Edits to a nanobody modelled against an Actinomycetaceae histidine kinase

A tryptophan in a loop, followed directly by a glutamate, marked one edge of the site studied on this histidine kinase from Actinomycetaceae. The site continued across neighbouring strands carrying acidic and basic side chains. All structures and binding outcomes described here were computed, and none was tested experimentally.

Target sequence: MAWWTDPDNAATPPVTMDRVAAWLERIGWEYERRRGGDYDEIHTGAGRTQLLIEIPNPRLLSVRGRETYGTGHGPGAQERVAAAATQVNESCWVPSLFALPSQGDATTVATRALVNIEAGANDEQLHDYLGLMTTTTVERFKALRELLGIDDEEEAG

Starting nanobody: QVQLVESGGGLVQAGGSLRLSCAASGSIFDGYRMGWYRQAPGKQRDFLAVIGIFGNTKYADSVKGRFTISRDNAKNTAYLQMNSLKVEDTAVYYCAAIRLGPRKKTYWGQGTQVTVSS

This is the structural model for those sequences.
């Protein structure tokens, strides 16, 4: 009997934002949820890294990371940030960093991690998806900050 | 680093109104939950109002209907509109910026004095 026809295989229920929220609650992460748009959004974070978790359609679970750096970077900051992001990307698998166009004297760098969820996920699989996507995102920004000489000190207080 | 500066405090007659402002500097404002607290002499710091990243608000029962919190992310500023002020509202008012996630971090302003006279 082929393993995918075995009736004893564990069920993989649909991945929903309610289950994502329950996961965050279980691991003790504070978050905010926005309902009523085209789809629900969850905003949370880890240190300086802002995380936005979305299910924009039934096929995709998305974790977007974002950090913004102000005028403390001086002239040419956009180019230096983009170069540093490229350097981090060269040593990593996923997710990649990308610098957004400057907004005044601020530079934003973003990531996006995606997982196909059309087949659903049990709770262990969902934990692994979300854990990996959030952890690798935070690690990419930590590597970026190290190259840019940016301190993590705001967590110390 | 986030730094917060409150303004708009002062002396006001009972029944009057004040608008407090909290300007943030140093980092992105729209990623923070913003709150207002107050502390009267000899008392603990009391929660008044909070506005989330998506704009949802929550108020302490003692100020519901009289106080309104708002935010303007383009100006990196949060506001507390205080109407129908009472002598009991006399306190130092503090702005807070709150980062979410597994290690919540709260940044506090220096405070601004509000005194309500009868």
């Amino acid at each position: 009997m082929a393993w995918w026809t075995d009736p004893d295989n564990a069920a993989t229920p649909p991945v929903t934002m309610d289950r994502v929220a329950a996961w965050l609650e279980r691991i003790g992460w504070e978050y905010e949820r926005r309902r009523g748009g085209d789809y629900d959004e969850i905003h949370t974070g880890a240190g300086r890294t802002q995380l936005l978790i979305e299910i924009p359609n039934p096929r995709l679970l998305s974790v977007r990371g974002r950090e913004t750096y102000g005028t403390g970077h001086g002239p040419g900051a956009q180019e230096r940030v983009a170069a540093a992001a490229t350097q981090v990307n060269e040593s990593c698998w996923v997710p990649s960093l990308f610098a957004l166009p400057s907004q005044g004297d601020a530079t934003t760098v973003a990531t996006r991690a995606l997982v196909n969820i059309e087949a659903g996920a049990n709770d262990e699989q969902l934990h692994d998806y979300l854990g990996l996507m959030t952890t690798t995102t935070v690690e990419r920004f930590k590597a970026l900050r190290e190259l840019l000489g940016i301190d993590d000190e705001e967590e110390a207080g | 680093q986030v730094q917060l500066v409150e303004s708009g405090g002062g002396l006001v007659q009972a029944g009057g109104s004040l608008r407090l402002s909290c300007a943030a500097s140093g980092s992105i404002f729209d990623g923070y939950r913003m709150g207002w607290y107050r502390q009267a002499p000899g008392k603990q710091r009391d929660f008044l109002a909070v506005i989330g990243i998506f704009g949802n608000t929550k108020y302490a029962d003692s100020v519901k209907g009289r106080f309104t919190i708002s935010r303007d992310n383009a100006k990196n500023t949060a506001y507390l509109q205080m109407n129908s002020l009472k002598v009991e509202d006399t306190a130092v008012y503090y702005c807070a910026a709150i980062r979410l996630g597994p290690r919540k971090k709260t940044y506090w302003g220096q405070g601004t004095q509000v005194t309500v006279s009868s």

Residues were numbered sequentially along each chain, without an antibody numbering scheme. Every edit was to the binder, and each mutant was compared with the parent sequence, the best design up to that point.

(1) Y107Q, in CDR3, was predicted to be harmless, with no real gain or loss. The tyrosine had only grazed target E154, and the glutamine found no lasting partner, so little appeared to depend on this ring. The edit was not kept.

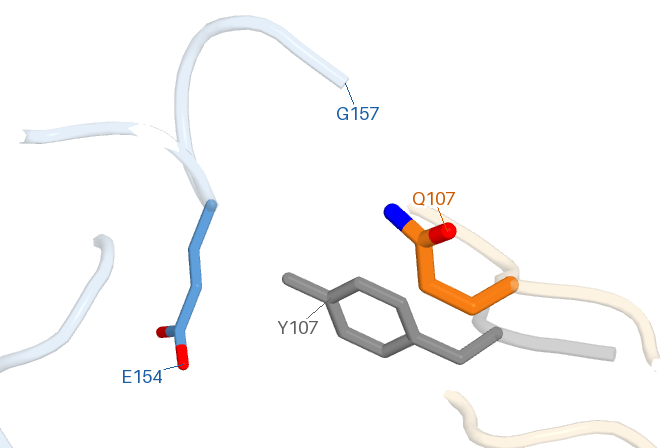
Y107Q near target E154 and G157, with the old side chain in gray, the new one in orange and target residues in blue, as in all close-ups. Dashes in these pictures mark polar contacts in a single prediction; the discussion ignores those that don't recur across predictions.

(2) L100R, also in CDR3, was predicted to be harmful and was dropped. The leucine had rested against target E30, Y31 and E32, whereas the mutant could not be placed reliably. Despite the nearby glutamates, this position may have needed nonpolar contact more than a positive charge.

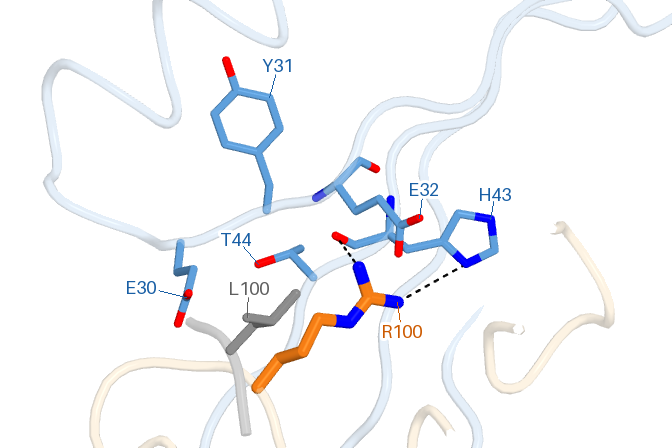
L100R with target E30, Y31, E32, H43 and T44.

(3) L100M made the nanobody far more likely to bind, by the model, and entered the parent sequence. Methionine kept the contacts with target E30 and Y31 and exchanged E32 for T44. The binder shifted, gaining hydrogen bonds from its S27 to target R48 while losing the salt bridge from its D30 to target R66. A flexible, unbranched nonpolar chain plausibly fitted better, although the shift may also have contributed.

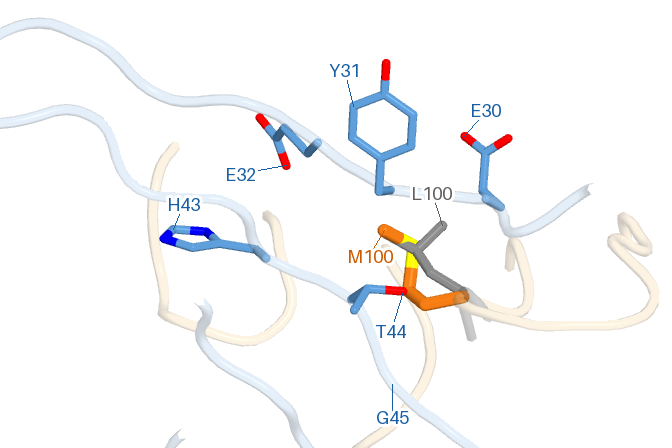
L100M with target E30, Y31, E32 and T44.

(4) S27Y/I28E/F54Y was predicted to be helpful, and all three edits were carried forward. In CDR1, position 27 gave up hydrogen bonds to target R48 and D152 to lay its new ring against T68, Y69, G70 and A106 and hydrogen-bond to D105. Binder E28 formed a salt bridge with target R48, which the isoleucine had merely touched. In CDR2, the ring at 54 moved from around target L52 and R66 to E32, R33, R34 and E41, staying beside H43 and hydrogen-bonding to E41 and the H43 backbone. The pose changed too, and no single edit could be credited.

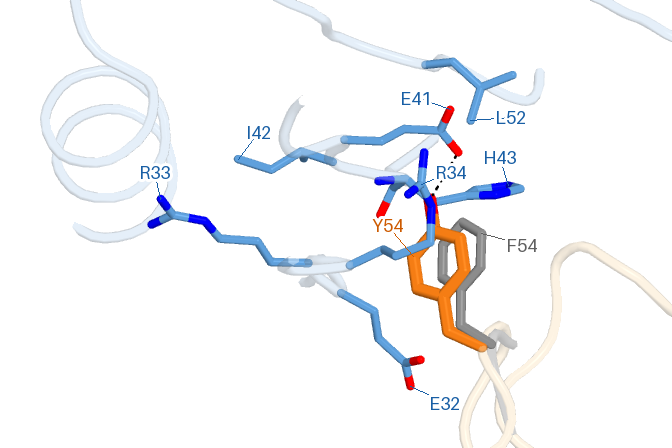
F54Y with target E32, R33, R34, E41 and H43, the old binder laid onto the new pose.

(5) G101E, in CDR3, was predicted to be very harmful and was rejected. The glycine had formed a backbone-to-backbone hydrogen bond with target E30, and the mutant had no dependable pose. A side chain probably crowded this close approach, and a negative one may also have been repelled by E30.

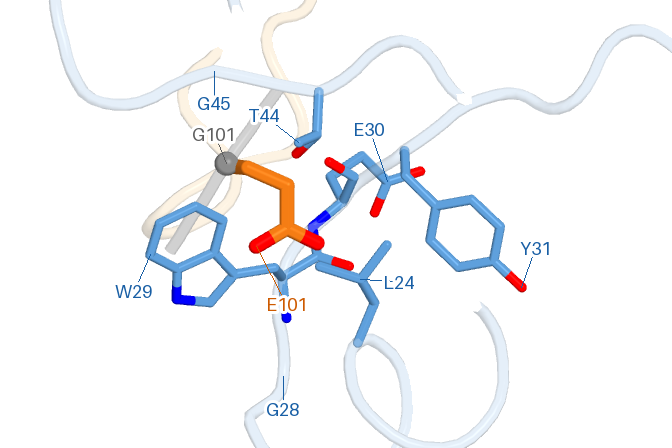
G101E near target W29, E30, Y31 and T44, laid onto the parent's pose.

(6) With G31Y in CDR1, the nanobody was much less likely to bind, by the model, and the glycine stayed. It had scarcely reached target H43 and Q50, whereas tyrosine contacted G45, R48, T49 and Q50 and hydrogen-bonded to the G47 and T49 backbones. However, binder D30 lost its hydrogen bond to target Q50, and binder R99 its salt bridge to E154. The added bulk may have disturbed its neighbours.

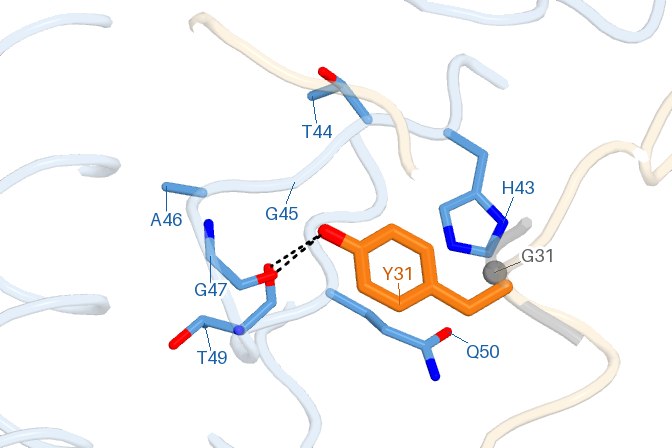
G31Y with target G45, G47, T49 and Q50.

(7) Y54S/G101M/P102K was predicted to be strongly harmful and was discarded. Serine at 54 lost the ring's broad contact, only brushing target R33, R34 and R35. Binder M101 kept the backbone bond to target E30 and reached G45, A46 and G47, while binder K102 retained proline's contacts with W29 and A46 and added a backbone bond to G45. The pose shifted, breaking the salt bridge from binder E28 to target R48. The lost ring was a plausible but unisolated cause.

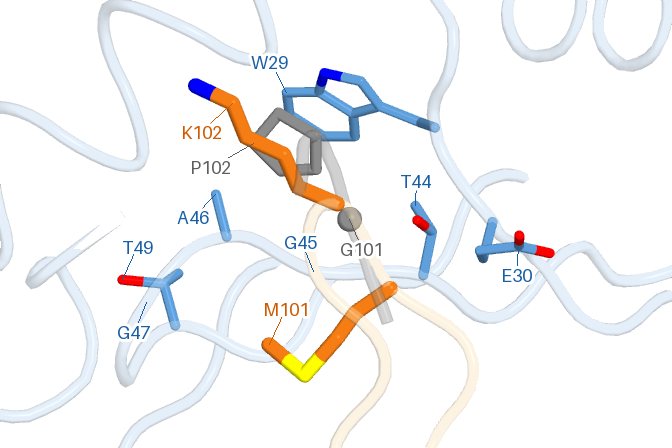
G101M and P102K with target W29, E30, G45, A46 and G47.

(8) Y54W proved harmless in the prediction but offered no advantage, so tyrosine was retained. Tryptophan still covered target E32, R33, R34 and H43 and added L52, without the hydrogen bonds to E41 and H43. This suggested that a broad ring mattered more than the hydroxyl.

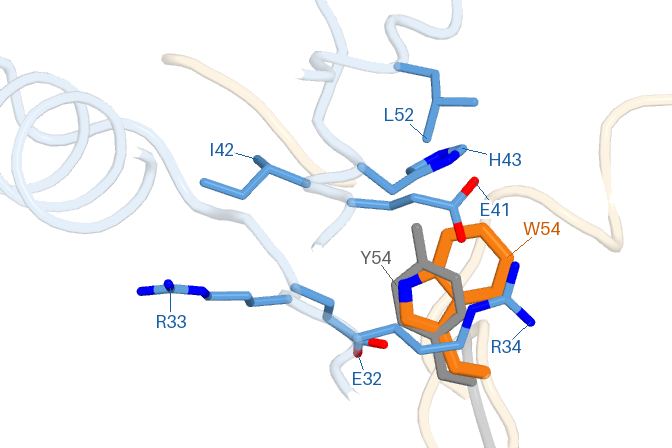
Y54W with target E32, R33, R34, H43 and L52.

(9) G31N/R33D/R99Y was far less likely to bind, by the model, and was set aside. No reliable pose emerged. In the parent sequence, binder R33 had formed salt bridges with target E30 and E32, and binder R99 with E154, while binder G31 made little contact. An aspartate facing two glutamates would be expected to repel them, but the edits were not separated.

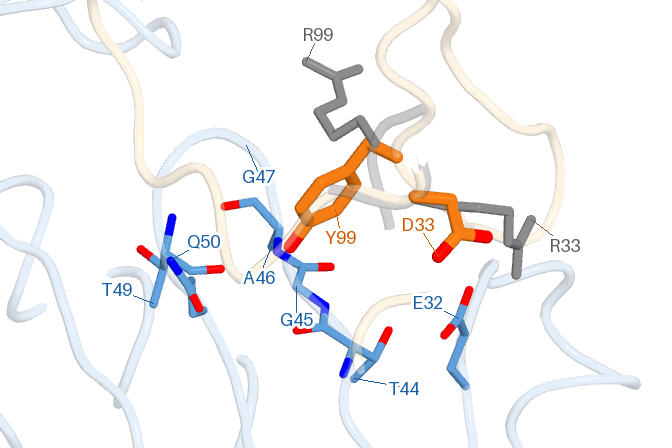
R99Y and R33D near target E32, G45, G47 and Q50, laid onto the parent's pose.

(10) Y27R/D30Y/G101N was predicted to be highly harmful and was not adopted. It removed the ring lying on target T68 to G70, the aspartate bonded to Q50 and the glycine beside E30. The resulting pose was too uncertain to show which change mattered.

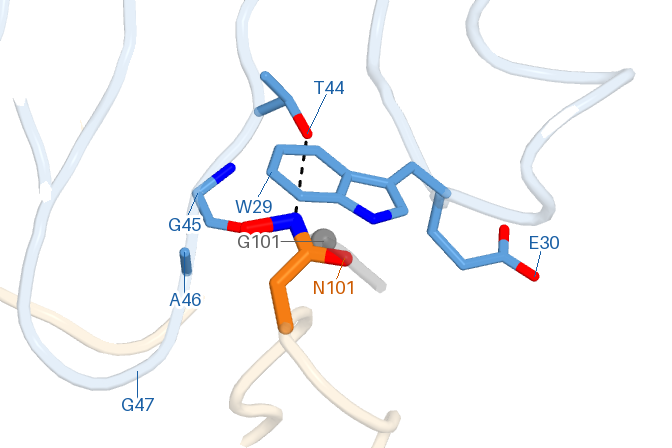
G101N with target W29, E30, T44 and G45.

(11) Y54H/P102V/Y107D left the nanobody much less likely to bind, by the model, and the parent sequence stood. Binder Y54 had covered the target strands around R33 and H43, P102 had lain on target W29 and A46, and Y107 by now hydrogen-bonded to target E154. A smaller ring, a looser loop or an acid near E154 could each have hurt, but no trustworthy pose was available to distinguish them.

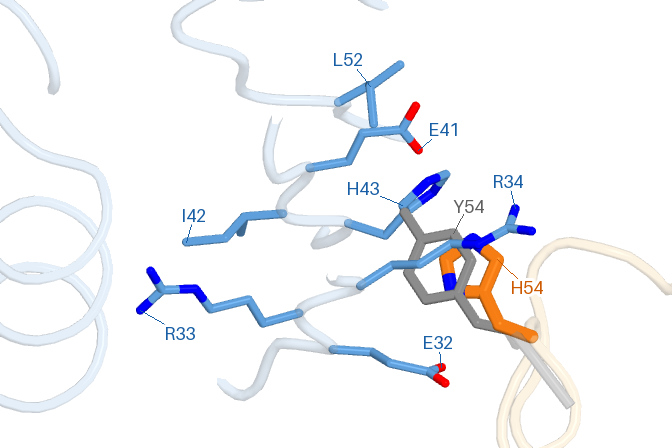
Y54H with target E32, R33, R34, E41 and H43.

(12) Y27L was predicted to be harmful and was not retained. Leucine held none of the tyrosine's contacts with target T68, Y69, G70, D105 and A106. Binder E28 also switched from target R48 to R66, and binder D30 lost its bond to target Q50. Nonpolar character alone seemed insufficient, and the tyrosine may have helped position CDR1.

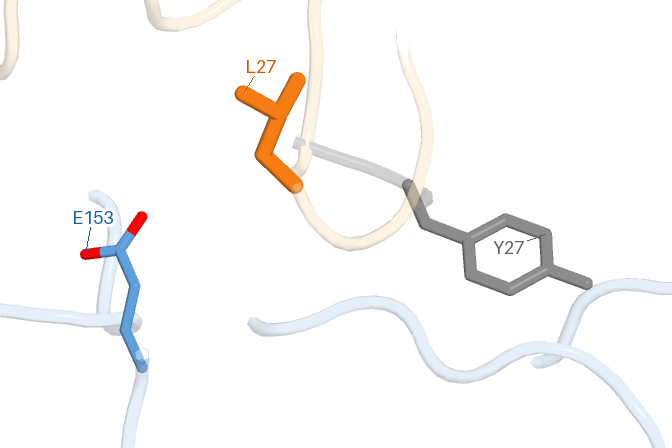
Y27L with target E153, the old binder laid onto the new pose.

(13) For Y27F/R33H/P102V the predicted harm was large, and the mutant was rejected. It could not be positioned with confidence. The edits removed the hydroxyl near target D105, the arginine paired with target E30 and E32, and the proline on W29. Mostly uncharged histidine would replace those salt bridges poorly, though its share of the loss was unknown.

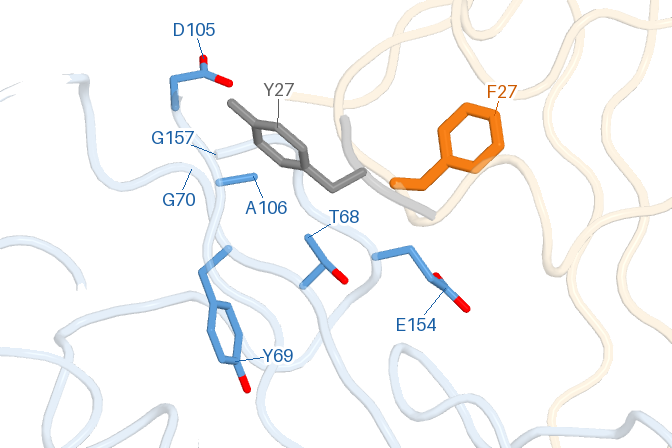
Y27F near target T68, Y69, G70, D105 and A106, laid onto the parent's pose.

(14) R99E, in CDR3, made the nanobody more likely to bind, by the model, and joined the parent sequence. The arginine's salt bridge with target E154 gave way to simple contact between glutamate and target G47. That salt bridge was evidently dispensable, but the contacts did not explain the gain.

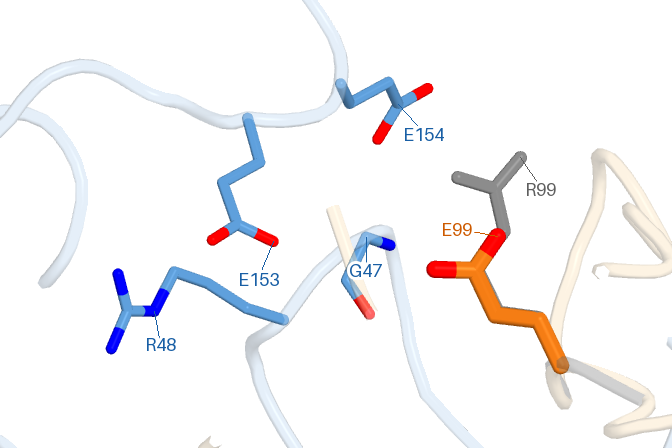
R99E with target G47, R48, E153 and E154.

(15) Y27F/G31S/G101A was predicted to be very harmful and was dropped. Binder Y27 had lain on target T68 to G70 and A106, G31 near H43 and Q50, and G101 against the E30 backbone. Although the edits were chemically modest, no convincing pose remained. The glycines may have allowed backbone shapes that other residues disfavor, but the lost hydroxyl could not be excluded.

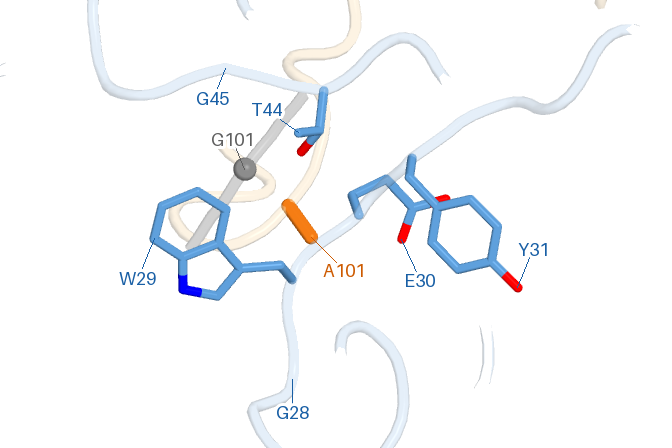
G101A near target W29, E30, Y31 and T44, laid onto the parent's pose.

(16) The CDR2 edit I53K was predicted to do substantial harm, and isoleucine was kept. Lysine preserved the backbone bond to target E32 and the contact with H43, and added a hydrogen bond to Q50. However, it stopped packing against E32 and brought its positive charge close to target R66, while binder R33 lost its salt bridge to E32. These costs probably outweighed new hydrogen bonds from binder Y54 and N56 to target E32.

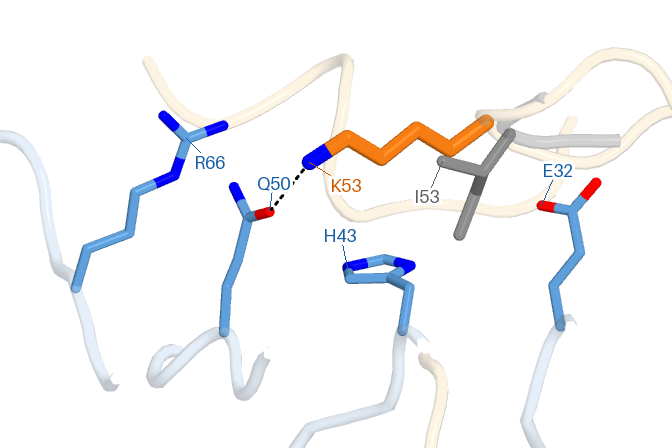
I53K with target E32, H43, Q50 and R66.

(17) G31P/G101N/P102V was far less likely to bind, by the model, and was discarded. Binder P31 pressed on target Q50, which glycine had hardly touched. Binder N101 contacted target W29 and hydrogen-bonded to T44 and the E30 and G45 backbones, while V102 kept A46 but lost W29. In the shifted pose, binder D30 lost both target Q50 and R66. Reshaped loops may have been responsible, with no one edit implicated.

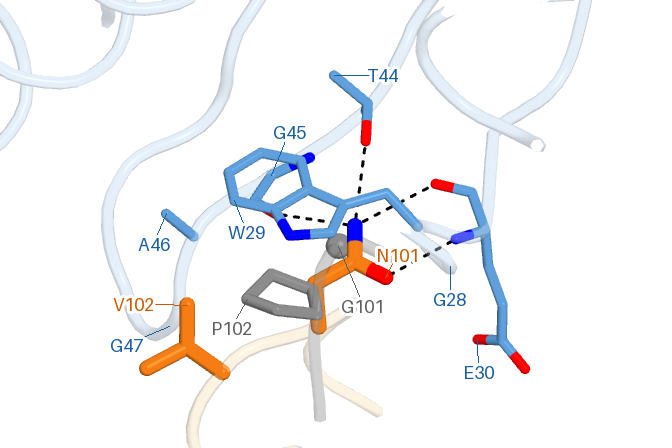
G101N and P102V with target W29, E30, T44, G45 and A46.

(18) M100Q was predicted to be severely harmful, so methionine remained. It had nestled against target E30, Y31 and T44, whereas the mutant yielded no reliable pose. Glutamine is similar in length but polar, which supported a preference for nonpolar contact, as with the earlier arginine.

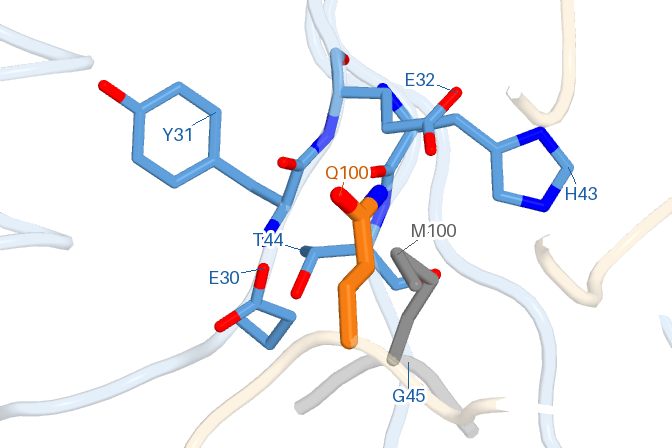
M100Q near target E30, Y31 and T44, laid onto the parent's pose.

The best design carried S27Y/I28E/F54Y/R99E/L100M. It had a confidently predicted interface and was far more likely to bind, by the model, than the starting nanobody.

Final sequence: QVQLVESGGGLVQAGGSLRLSCAASGYEFDGYRMGWYRQAPGKQRDFLAVIGIYGNTKYADSVKGRFTISRDNAKNTAYLQMNSLKVEDTAVYYCAAIEMGPRKKTYWGQGTQVTVSS

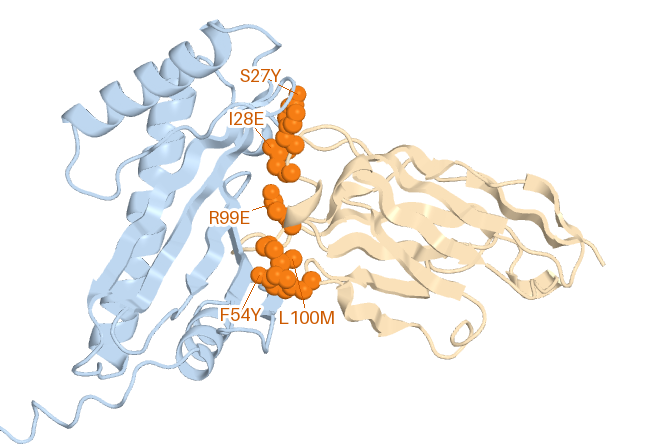
The final complex, with the target in pale blue, the binder in pale orange and side chains that differ from the start as orange spheres.

Overall, the predictions favored a binder built around target E30 and E32. Binder R33 paired with both and K104 with E30, while G101 bonded to the E30 backbone and P102 lay on target W29. Beside them, binder position 100 preferred nonpolar methionine against target Y31 and T44. Isoleucine suited binder position 53, and tyrosine or tryptophan suited 54, over the strands bearing target R34 and H43. In CDR1, the favored design placed tyrosine at 27 against target T68 to G70, and acids at 28 and 30 opposite target R48 and R66. Glutamate was preferred to arginine at binder position 99, for unclear reasons.

The predictions argued against arginine or glutamine at binder position 100, lysine at 53 and leucine at 27. Every mutant replacing binder G31 or G101 fared much worse, although only G31Y and G101E were tested alone. Replacing binder R33 or P102 also looked risky, on evidence from combined edits only. Added contacts were no guarantee of better predicted binding when existing ones were displaced.